# Mutating a minibinder against a reactive intermediate/imine deaminase

The starting design was an 86-residue minibinder that laid its second and third helices across surface loops of its target, a reactive intermediate/imine deaminase from the Terrabacteria group. All structures and binding effects here were computed, not measured.

Target sequence: MKKVNVEGVAKLPSFSHATIAGDVIYVSGTFGLKPDSMELVEGGMRAQTSQTIENIRKILEGCGASFDNVAKMNVYVCDMSLFSEMNEAYMNAFGDSPPARISIGGVELALGALVEMDCIAHLD

Starting binder sequence: SRAEEIRREYARLLEELLREIRRLAGRVRSRDPAANAALEWVEYAVEAYKEKVREAPPERYEEIGESYLRVLRKGVEYFEAKLAAQ

Here is the predicted structure of the unmutated complex.
Amino acid sequence: MKKVNVEGVAKLPSFSHATIAGDVIYVSGTFGLKPDSMELVEGGMRAQTSQTIENIRKILEGCGASFDNVAKMNVYVCDMSLFSEMNEAYMNAFGDSPPARISIGGVELALGALVEMDCIAHLD
Amino acid sequence: SRAEEIRREYARLLEELLREIRRLAGRVRSRDPAANAALEWVEYAVEAYKEKVREAPPERYEEIGESYLRVLRKGVEYFEAKLAAQ
Repeated sequence: MKKVNVEGVAKLPSFSHATIAGDVIYVSGTFGLKPDSMELVEGGMRAQTSQTIENIRKILEGCGASFDNVAKMNVYVCDMSLFSEMNEAYMNAFGDSPPARISIGGVELALGALVEMDCIAHLD
Repeated sequence: SRAEEIRREYARLLEELLREIRRLAGRVRSRDPAANAALEWVEYAVEAYKEKVREAPPERYEEIGESYLRVLRKGVEYFEAKLAAQ
């Protein structure tokens, strides 16, 4: 089992950005942190969603993968009243062939984060 | 050096904010898992700052310090809001 950490995405010492077990990539819960920083981007749900997905993209690239390899996205939003904003930014990032997804709201995220995501991906 | 003085001053300011956050967190109900997670996040931010400035060129010390101060100021706001809601 391989543990992957990439430059440009902050992480806590309690977890790796991703683990690879055989052909399966497990990406850790990811926030809309500014590049190489523990500070959330400004601009609300749309900005945080876009940055979260960009951070996941960087992690996947470090695993030798891309969004085409994503089998499932897990999305956690703090408040379902912000779902439409999240979904708009999400659809802009994934285009017309998105992976499987679950979205759950009504959860408190660290330091007032509006959204957190993780994913499971498969190398060809 | 001036760069080292800047680095130490930001470390001092971050530690002061962390102490304030710890005091606020101690006043939150003891069985609030979200508050406990938020405190862990803030504590790691201070350690992450120290690691990042060790690897950064000196001209970035102020930028990095300001970024982490904003993180901890948000931590203060979070715990203040938690207490106001109790």

On helix 2, binder W41 sat among target L12, F31, L33, M38 and L111, with binder Y44 against target L12 and P13. Binder A45, Y68 and V71 gathered around target M38. Bordering this hydrophobic patch, binder K52, R70 and K82 formed salt bridges with target D36, E39 and E108, respectively.

Every mutation below was in the binder, and each candidate was built from and compared with the best design so far.

## Candidate 1: K82T

With K82T, the predicted affinity of the binder for the target fell. The lysine on helix 3 had formed a salt bridge with target E108, whereas threonine made no lasting contact. Binder Y68 also came away from target M38. Losing the charge pair was the likely cost, since threonine is short and neutral.

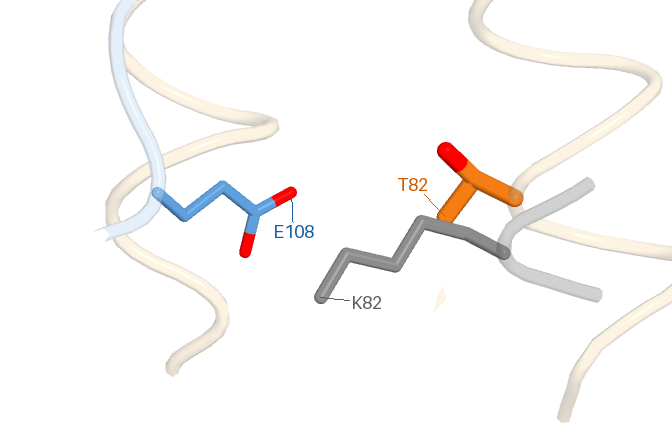
K82T beside target E108, with the old side chain in gray, the new one in orange and the target residue in blue. These views use one predicted model apiece and draw its polar contacts as dashes; only those that persist from model to model count as bonds in the text.

## Candidate 2: A45L

For this binder, A45L was predicted to be binding-neutral. Alanine on helix 2 had touched target M38, and leucine reached target L12 as well. The binder shifted, bringing its Y44 against target S14 and its R60 into a salt bridge with target D36, while its A34 left target E108 and its W41 left target L33. Gains and losses apparently cancelled, and alanine was retained.

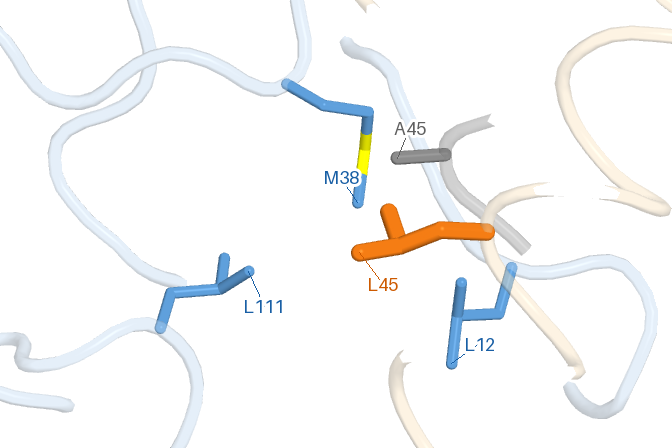
A45L with target L12, M38 and L111.

## Candidate 3: R70A and V71E

The R70A/V71E variant's predicted affinity for the target decreased sharply. On helix 3, R70 had paired with target E39, and V71 had rested against target M38 and E39. The variant could not be placed reliably on the target. Removing a positive charge while adding a negative one beside target E39 plausibly caused repulsion, though the two mutations' effects could not be separated.

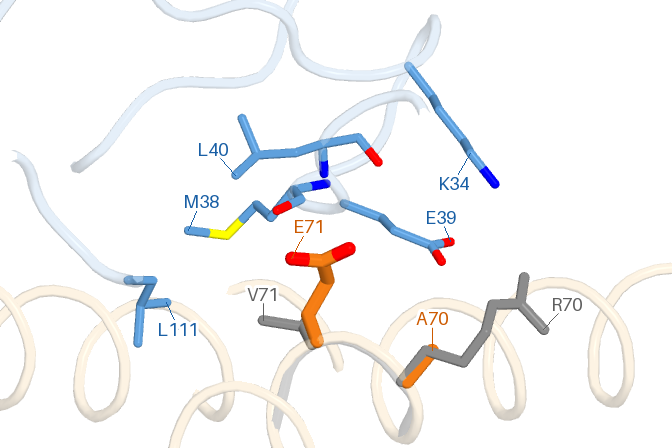
R70A and V71E laid onto the earlier design's pose, near target K34, M38, E39, L40 and L111.

## Candidate 4: A38P and S67R

A38P with S67R rendered the binder far less potent at binding in the predictions. A38 on helix 2 had grazed target L111, and S67 on helix 3 had hydrogen-bonded to target S37 and E39. No dependable binding arrangement emerged afterward. Proline can distort a helix and arginine needs much more room than serine, so either could have contributed.

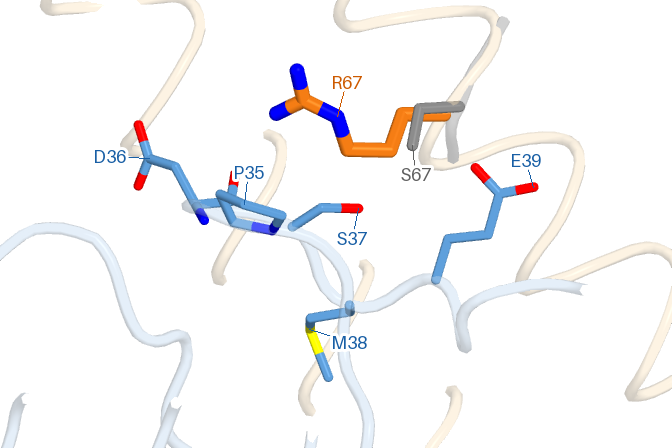
S67R laid onto the earlier design's pose, beside target P35 through E39.

## Candidate 5: A38G

With A38G, the computed affinity stayed about where it was. Glycine, like alanine, only brushed target L111. Binder A34 lost its contact with target E108, and binder V71 its contact with target M38, at little apparent cost. The alanine methyl group seemed to contribute little, and the mutation was not kept.

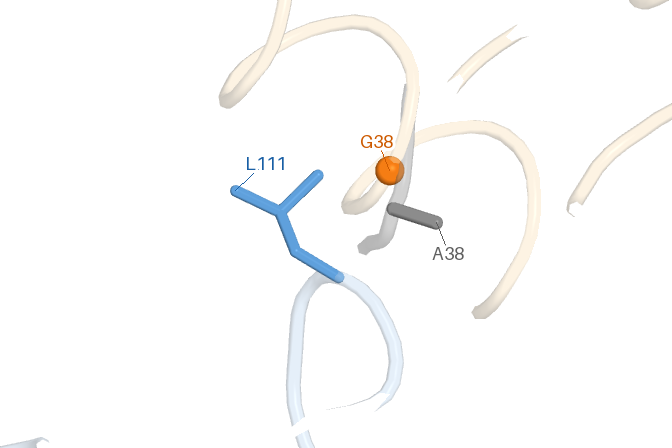
A38G next to target L111.

## Candidate 6: A45E

For this binder, A45E was predicted to hinder binding severely. Alanine had sat against target M38, and the glutamate variant had no trustworthy bound structure. Because leucine had been tolerated here, size alone was an unlikely cause. More probably, a carboxylate could not shed its water cheaply beside the nonpolar target L12 and M38.

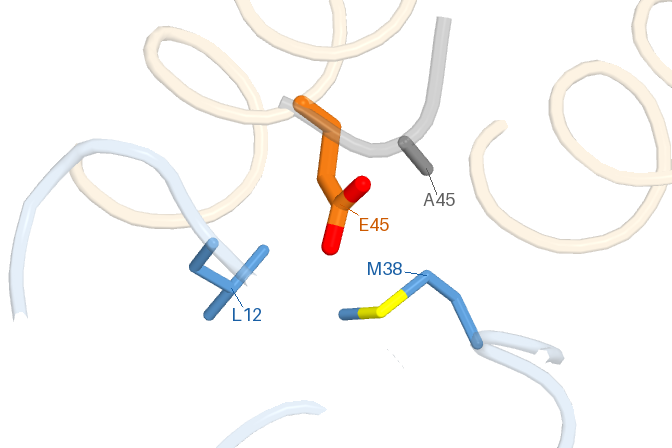
A45E with target L12 and M38.

## Candidate 7: S67R

The S67R variant's modelled affinity decreased steeply. Serine had hydrogen-bonded to target S37 and E39, but with arginine the binder found no convincing placement. This mutation was therefore damaging even without A38P, whose own effect remained unknown. A positive charge might look attractive beside an acidic loop, but the space was probably too tight for arginine.

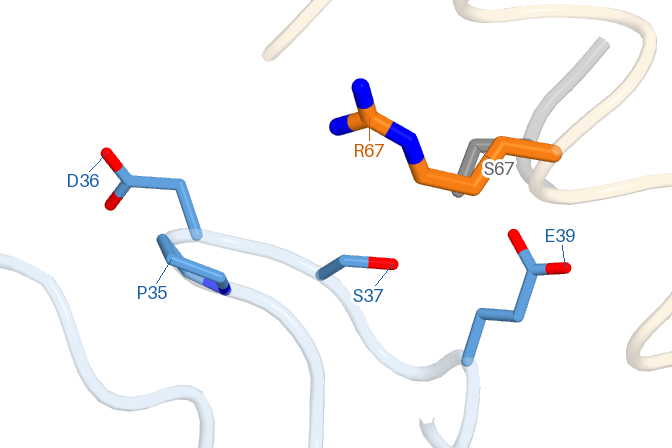
S67R with target P35, D36, S37 and E39.

## Candidate 8: G75I

G75I rendered the binder much weaker in predicted binding. The helix 3 glycine had been only just in reach of target L111, and the variant's position on the target was uncertain. A branched side chain may have crowded that leucine or the binder's own neighboring residues, so a faint contact did not necessarily mean spare room.

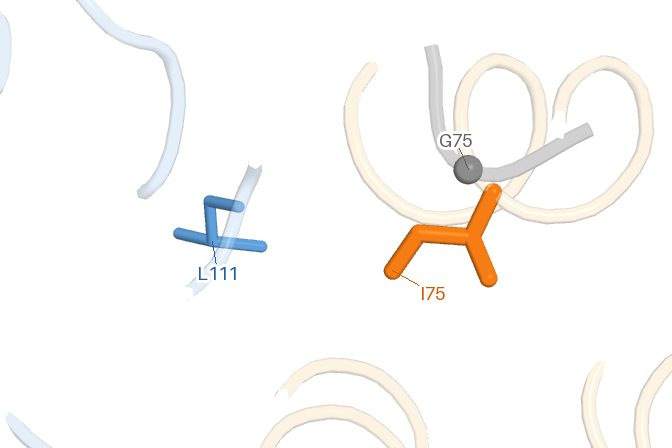
G75I beside target L111.

## Candidate 9: Y68D and K82N

With Y68D and K82N, the expected affinity fell a long way. These helix 3 positions had supplied a ring against target M38 and a salt bridge to target E108, and no reliable complex was obtained without them. Candidate 1 suggested a cost for losing the lysine. Trading an aromatic ring for a charge beside methionine may have added to it.

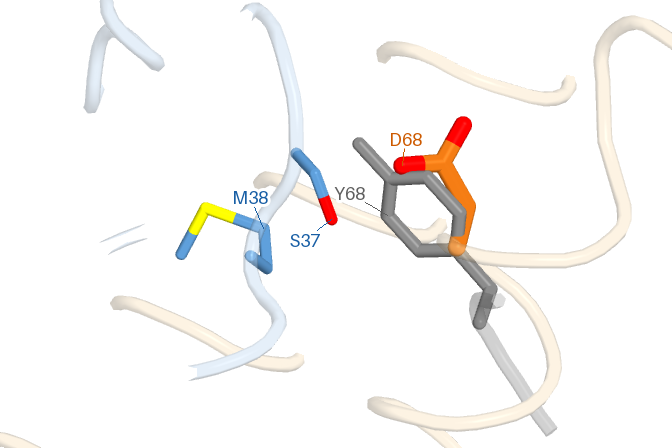
Y68D with target S37 and M38.

## Candidate 10: Y44F and R70V

For this binder, Y44F with R70V was predicted to hinder binding. Y44 had lain against target L12 and P13, and R70 had paired with target E39. The variant's placement was too uncertain to read new contacts. Phenylalanine preserves the ring, making the missing salt bridge the more obvious suspect, but neither mutation was tested alone.

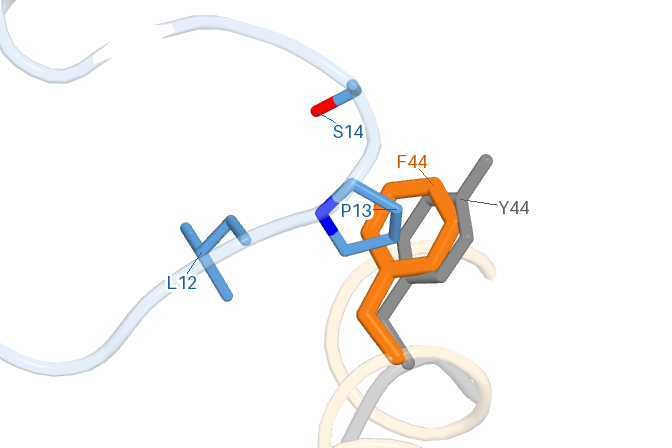
Y44F with target L12, P13 and S14.

## Candidate 11: A38S

The A38S variant's predicted affinity increased. Where alanine had merely skimmed target L111, serine hydrogen-bonded to its backbone, although binder Y78 stopped packing against target E108. Loops often leave backbone groups available, and a hydroxyl can engage them as neither alanine nor glycine can through a side chain. That probably explained the gain, and this became the best design so far.

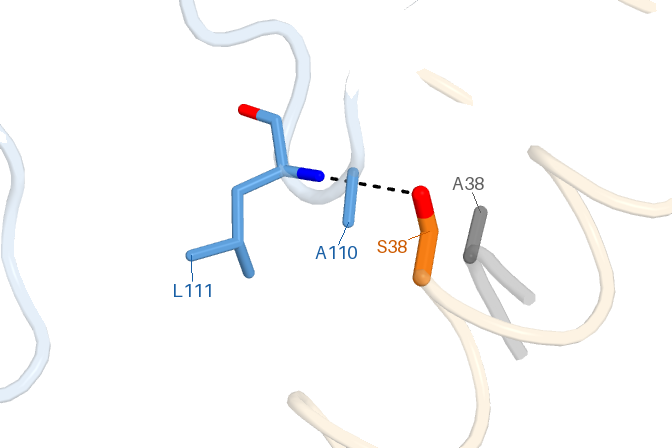
A38S with target A110 and L111.

## Candidate 12: K74R

K74R rendered the binder more potent in predicted binding. The helix 3 lysine had made no persistent target contact. Arginine lay against target L40 and hydrogen-bonded to the backbone of target L111 and G112, while binder V42 gained contact with target L111. The flat guanidinium group, with its several donors, seemed well suited to neighboring backbone carbonyls. K74R was carried forward alongside A38S.

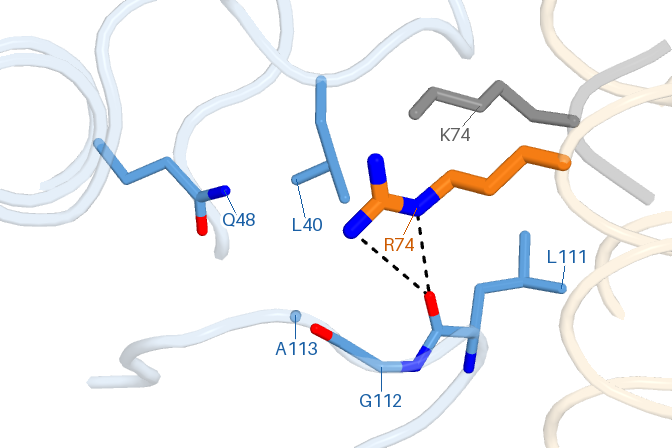
K74R with target L40, Q48, L111, G112 and A113.

## Candidate 13: Y44V

With Y44V, the modelled affinity was essentially unchanged. In the best design so far, this helix 2 tyrosine touched target L12, P13 and M38, and valine reached the same residues. The position appeared to need nonpolar surface more than a ring or hydroxyl. Tyrosine stayed in place.

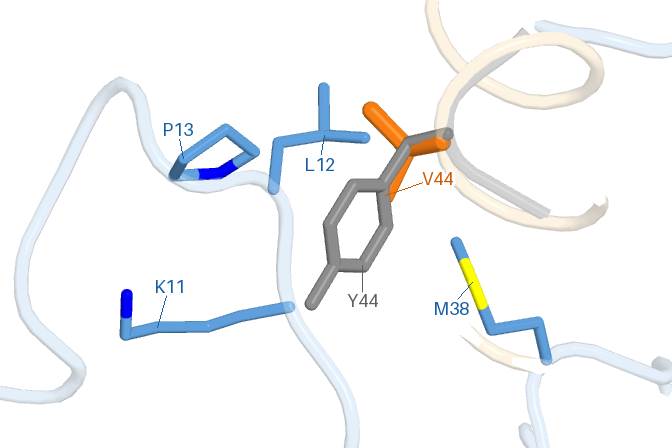
Y44V with target K11, L12, P13 and M38.

## Candidate 14: E40R and Y68W

For this binder, E40R with Y68W hindered computed binding. On helix 2, glutamate had rested on target L12, which arginine hardly reached. Tryptophan kept the tyrosine's contact with target M38 and added target S37. Meanwhile, binder W41 gained target L12 but lost target L40, target A110 and a hydrogen bond it had by then formed to the target M38 backbone. That rearrangement may have been the cost, whichever mutation caused it.

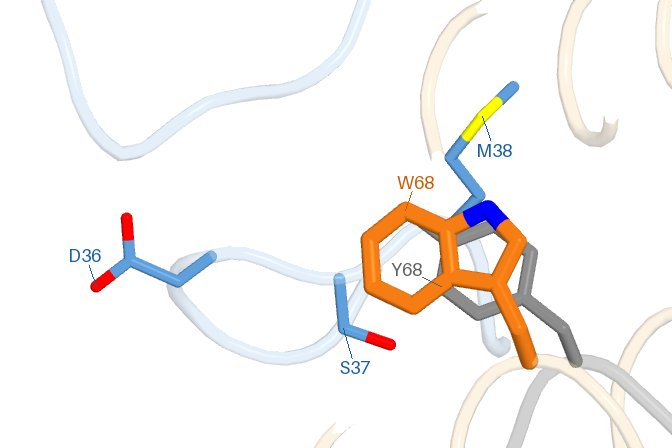
Y68W with target D36, S37 and M38.

## Candidate 15: V71M

The V71M variant's predicted affinity decreased greatly. Methionine touched target M38 and E39 just as valine had, so its own contacts did not explain the drop. Binder W41, however, moved toward target A10, K11 and L12, giving up target L40, A110 and the M38 backbone hydrogen bond. The longer side chain may have pushed the tryptophan out of its seat.

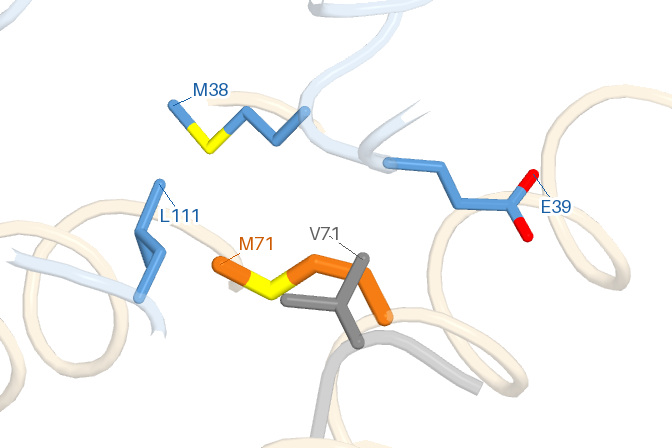
V71M with target M38, E39 and L111.

## Candidate 16: A48D and E77A

Together, A48D and E77A rendered the binder more potent in the predictions. On helix 2, aspartate packed against target M38, which alanine had scarcely touched. Position 77 on helix 3 had no stable target contact before or after. Binder Y68 gained a hydrogen bond to the target M38 backbone and binder R74 packed against target L111, while binder K52 traded a backbone hydrogen bond to target D36 for packing.

Aspartate is no obvious partner for methionine, so the benefit may have come from these neighboring adjustments. Neither mutation could be credited alone, and both were carried forward.

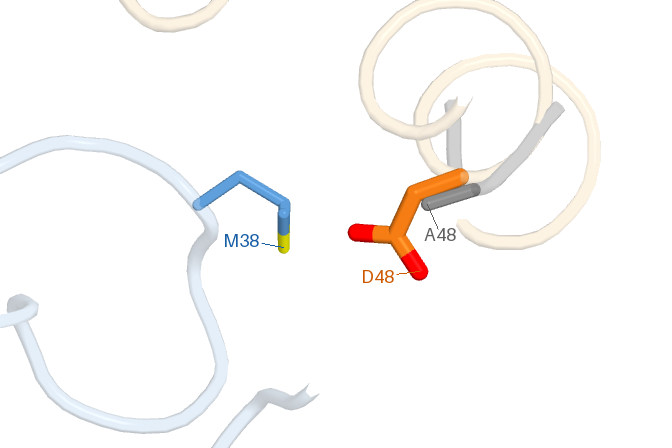
A48D beside target M38.

## Candidate 17: R74S

With R74S, the computed affinity fell sharply. Arginine had touched target L40 and L111 and hydrogen-bonded to the backbone of target L111 and G112, and serine kept none of this. Binder W41 and Y68 also lost their hydrogen bonds to the target M38 backbone. Serine was presumably too short to bridge the two loops.

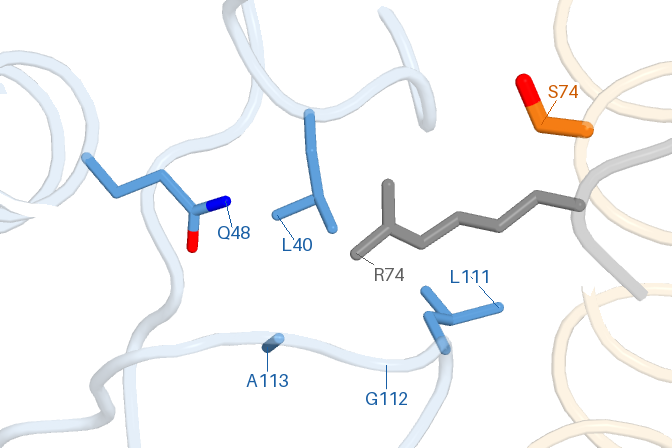
R74S with target L40, Q48, L111, G112 and A113.

## Candidate 18: R74Y

For this binder, R74Y was predicted to hinder binding greatly. Tyrosine retained packing and a backbone hydrogen bond at target L111, but missed target L40 and G112. Binder W41 again moved toward target L12, losing target L40, A110 and the M38 backbone bond. Bulk and a hydroxyl apparently could not replace arginine's reach and spread of donors.

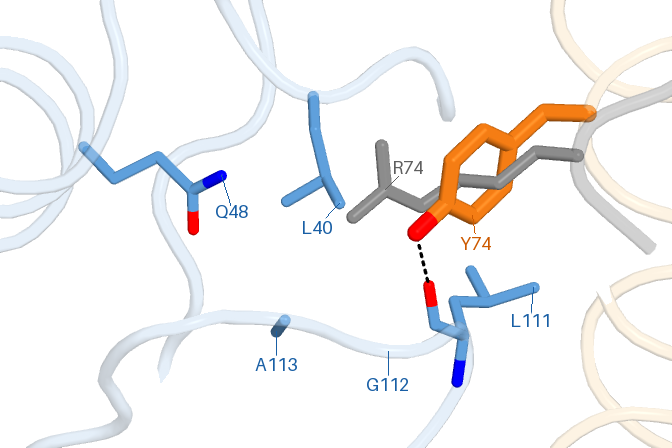
R74Y with target L40, Q48, L111, G112 and A113.

## Candidate 19: K52R and Y78R

The K52R/Y78R variant's expected affinity decreased. On helix 2, R52 still touched target D36, but a backbone hydrogen bond replaced the salt bridge. On helix 3, R78 gave up the tyrosine's hydrogen bond and packing with target E108, instead touching target L111 and G112 and bonding to the L111 backbone. Binder S38 lost its own bond to that backbone. The new interactions seemed to displace more useful ones, though each mutation's share was unresolved.

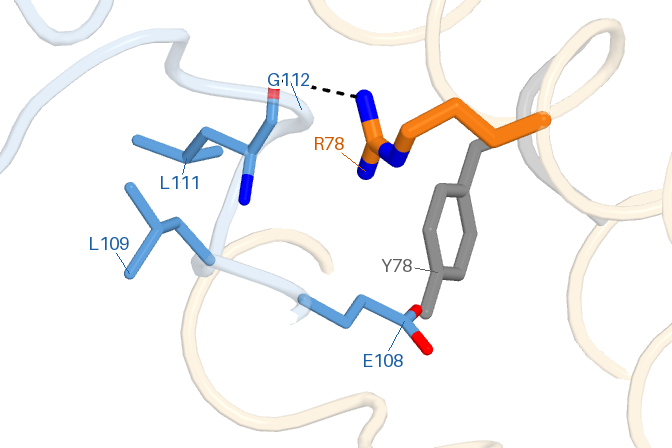
Y78R with target E108, L109, L111 and G112.

## The final design

The best design overall was candidate 16, carrying A38S, A48D, K74R and E77A. Its predicted binding was far better than that of the starting design, and its interface was modelled with confidence.

Final binder sequence: SRAEEIRREYARLLEELLREIRRLAGRVRSRDPAANASLEWVEYAVEDYKEKVREAPPERYEEIGESYLRVLRRGVAYFEAKLAAQ

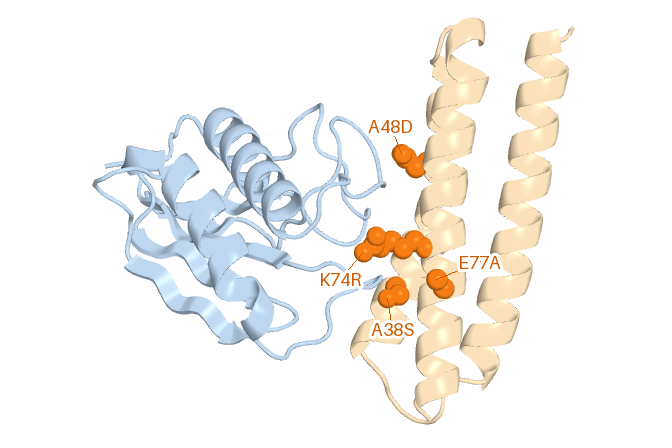
The whole final complex, with the target in pale blue, the binder in pale orange and the side chains that differ from the start as orange spheres.

## What this target wants from a binder

The predictions favored a hydrophobic center around target M38 and L111, secured by hydrogen bonds to the target's loop backbones. Binder W41 lay between those loops, and both it and binder Y68 bonded to the target M38 backbone. The clearest individual gains came from a small hydroxyl at binder position 38 and arginine at 74, both engaging the backbone around target L111.

Nearby, the predictions favored compact side chains at binder S67, V71 and G75. Binder positions 44 and 45 were more forgiving, accepting valine and leucine respectively. D48 and A77 were favored as a pair. At the rim, the preferred design kept binder K52, R70 and K82 opposite target D36, E39 and E108, with binder Y78 also bonding to target E108, although only K82 among these was tested alone.

The predictions argued against a negative charge at binder position 45, the bulkier residues tried at 67, 71 and 75, replacing arginine at 74, and giving up the rim salt bridges. Several variants with weaker predicted binding gained contacts while binder W41 drifted toward target L12, so a new contact was best judged by what it displaced.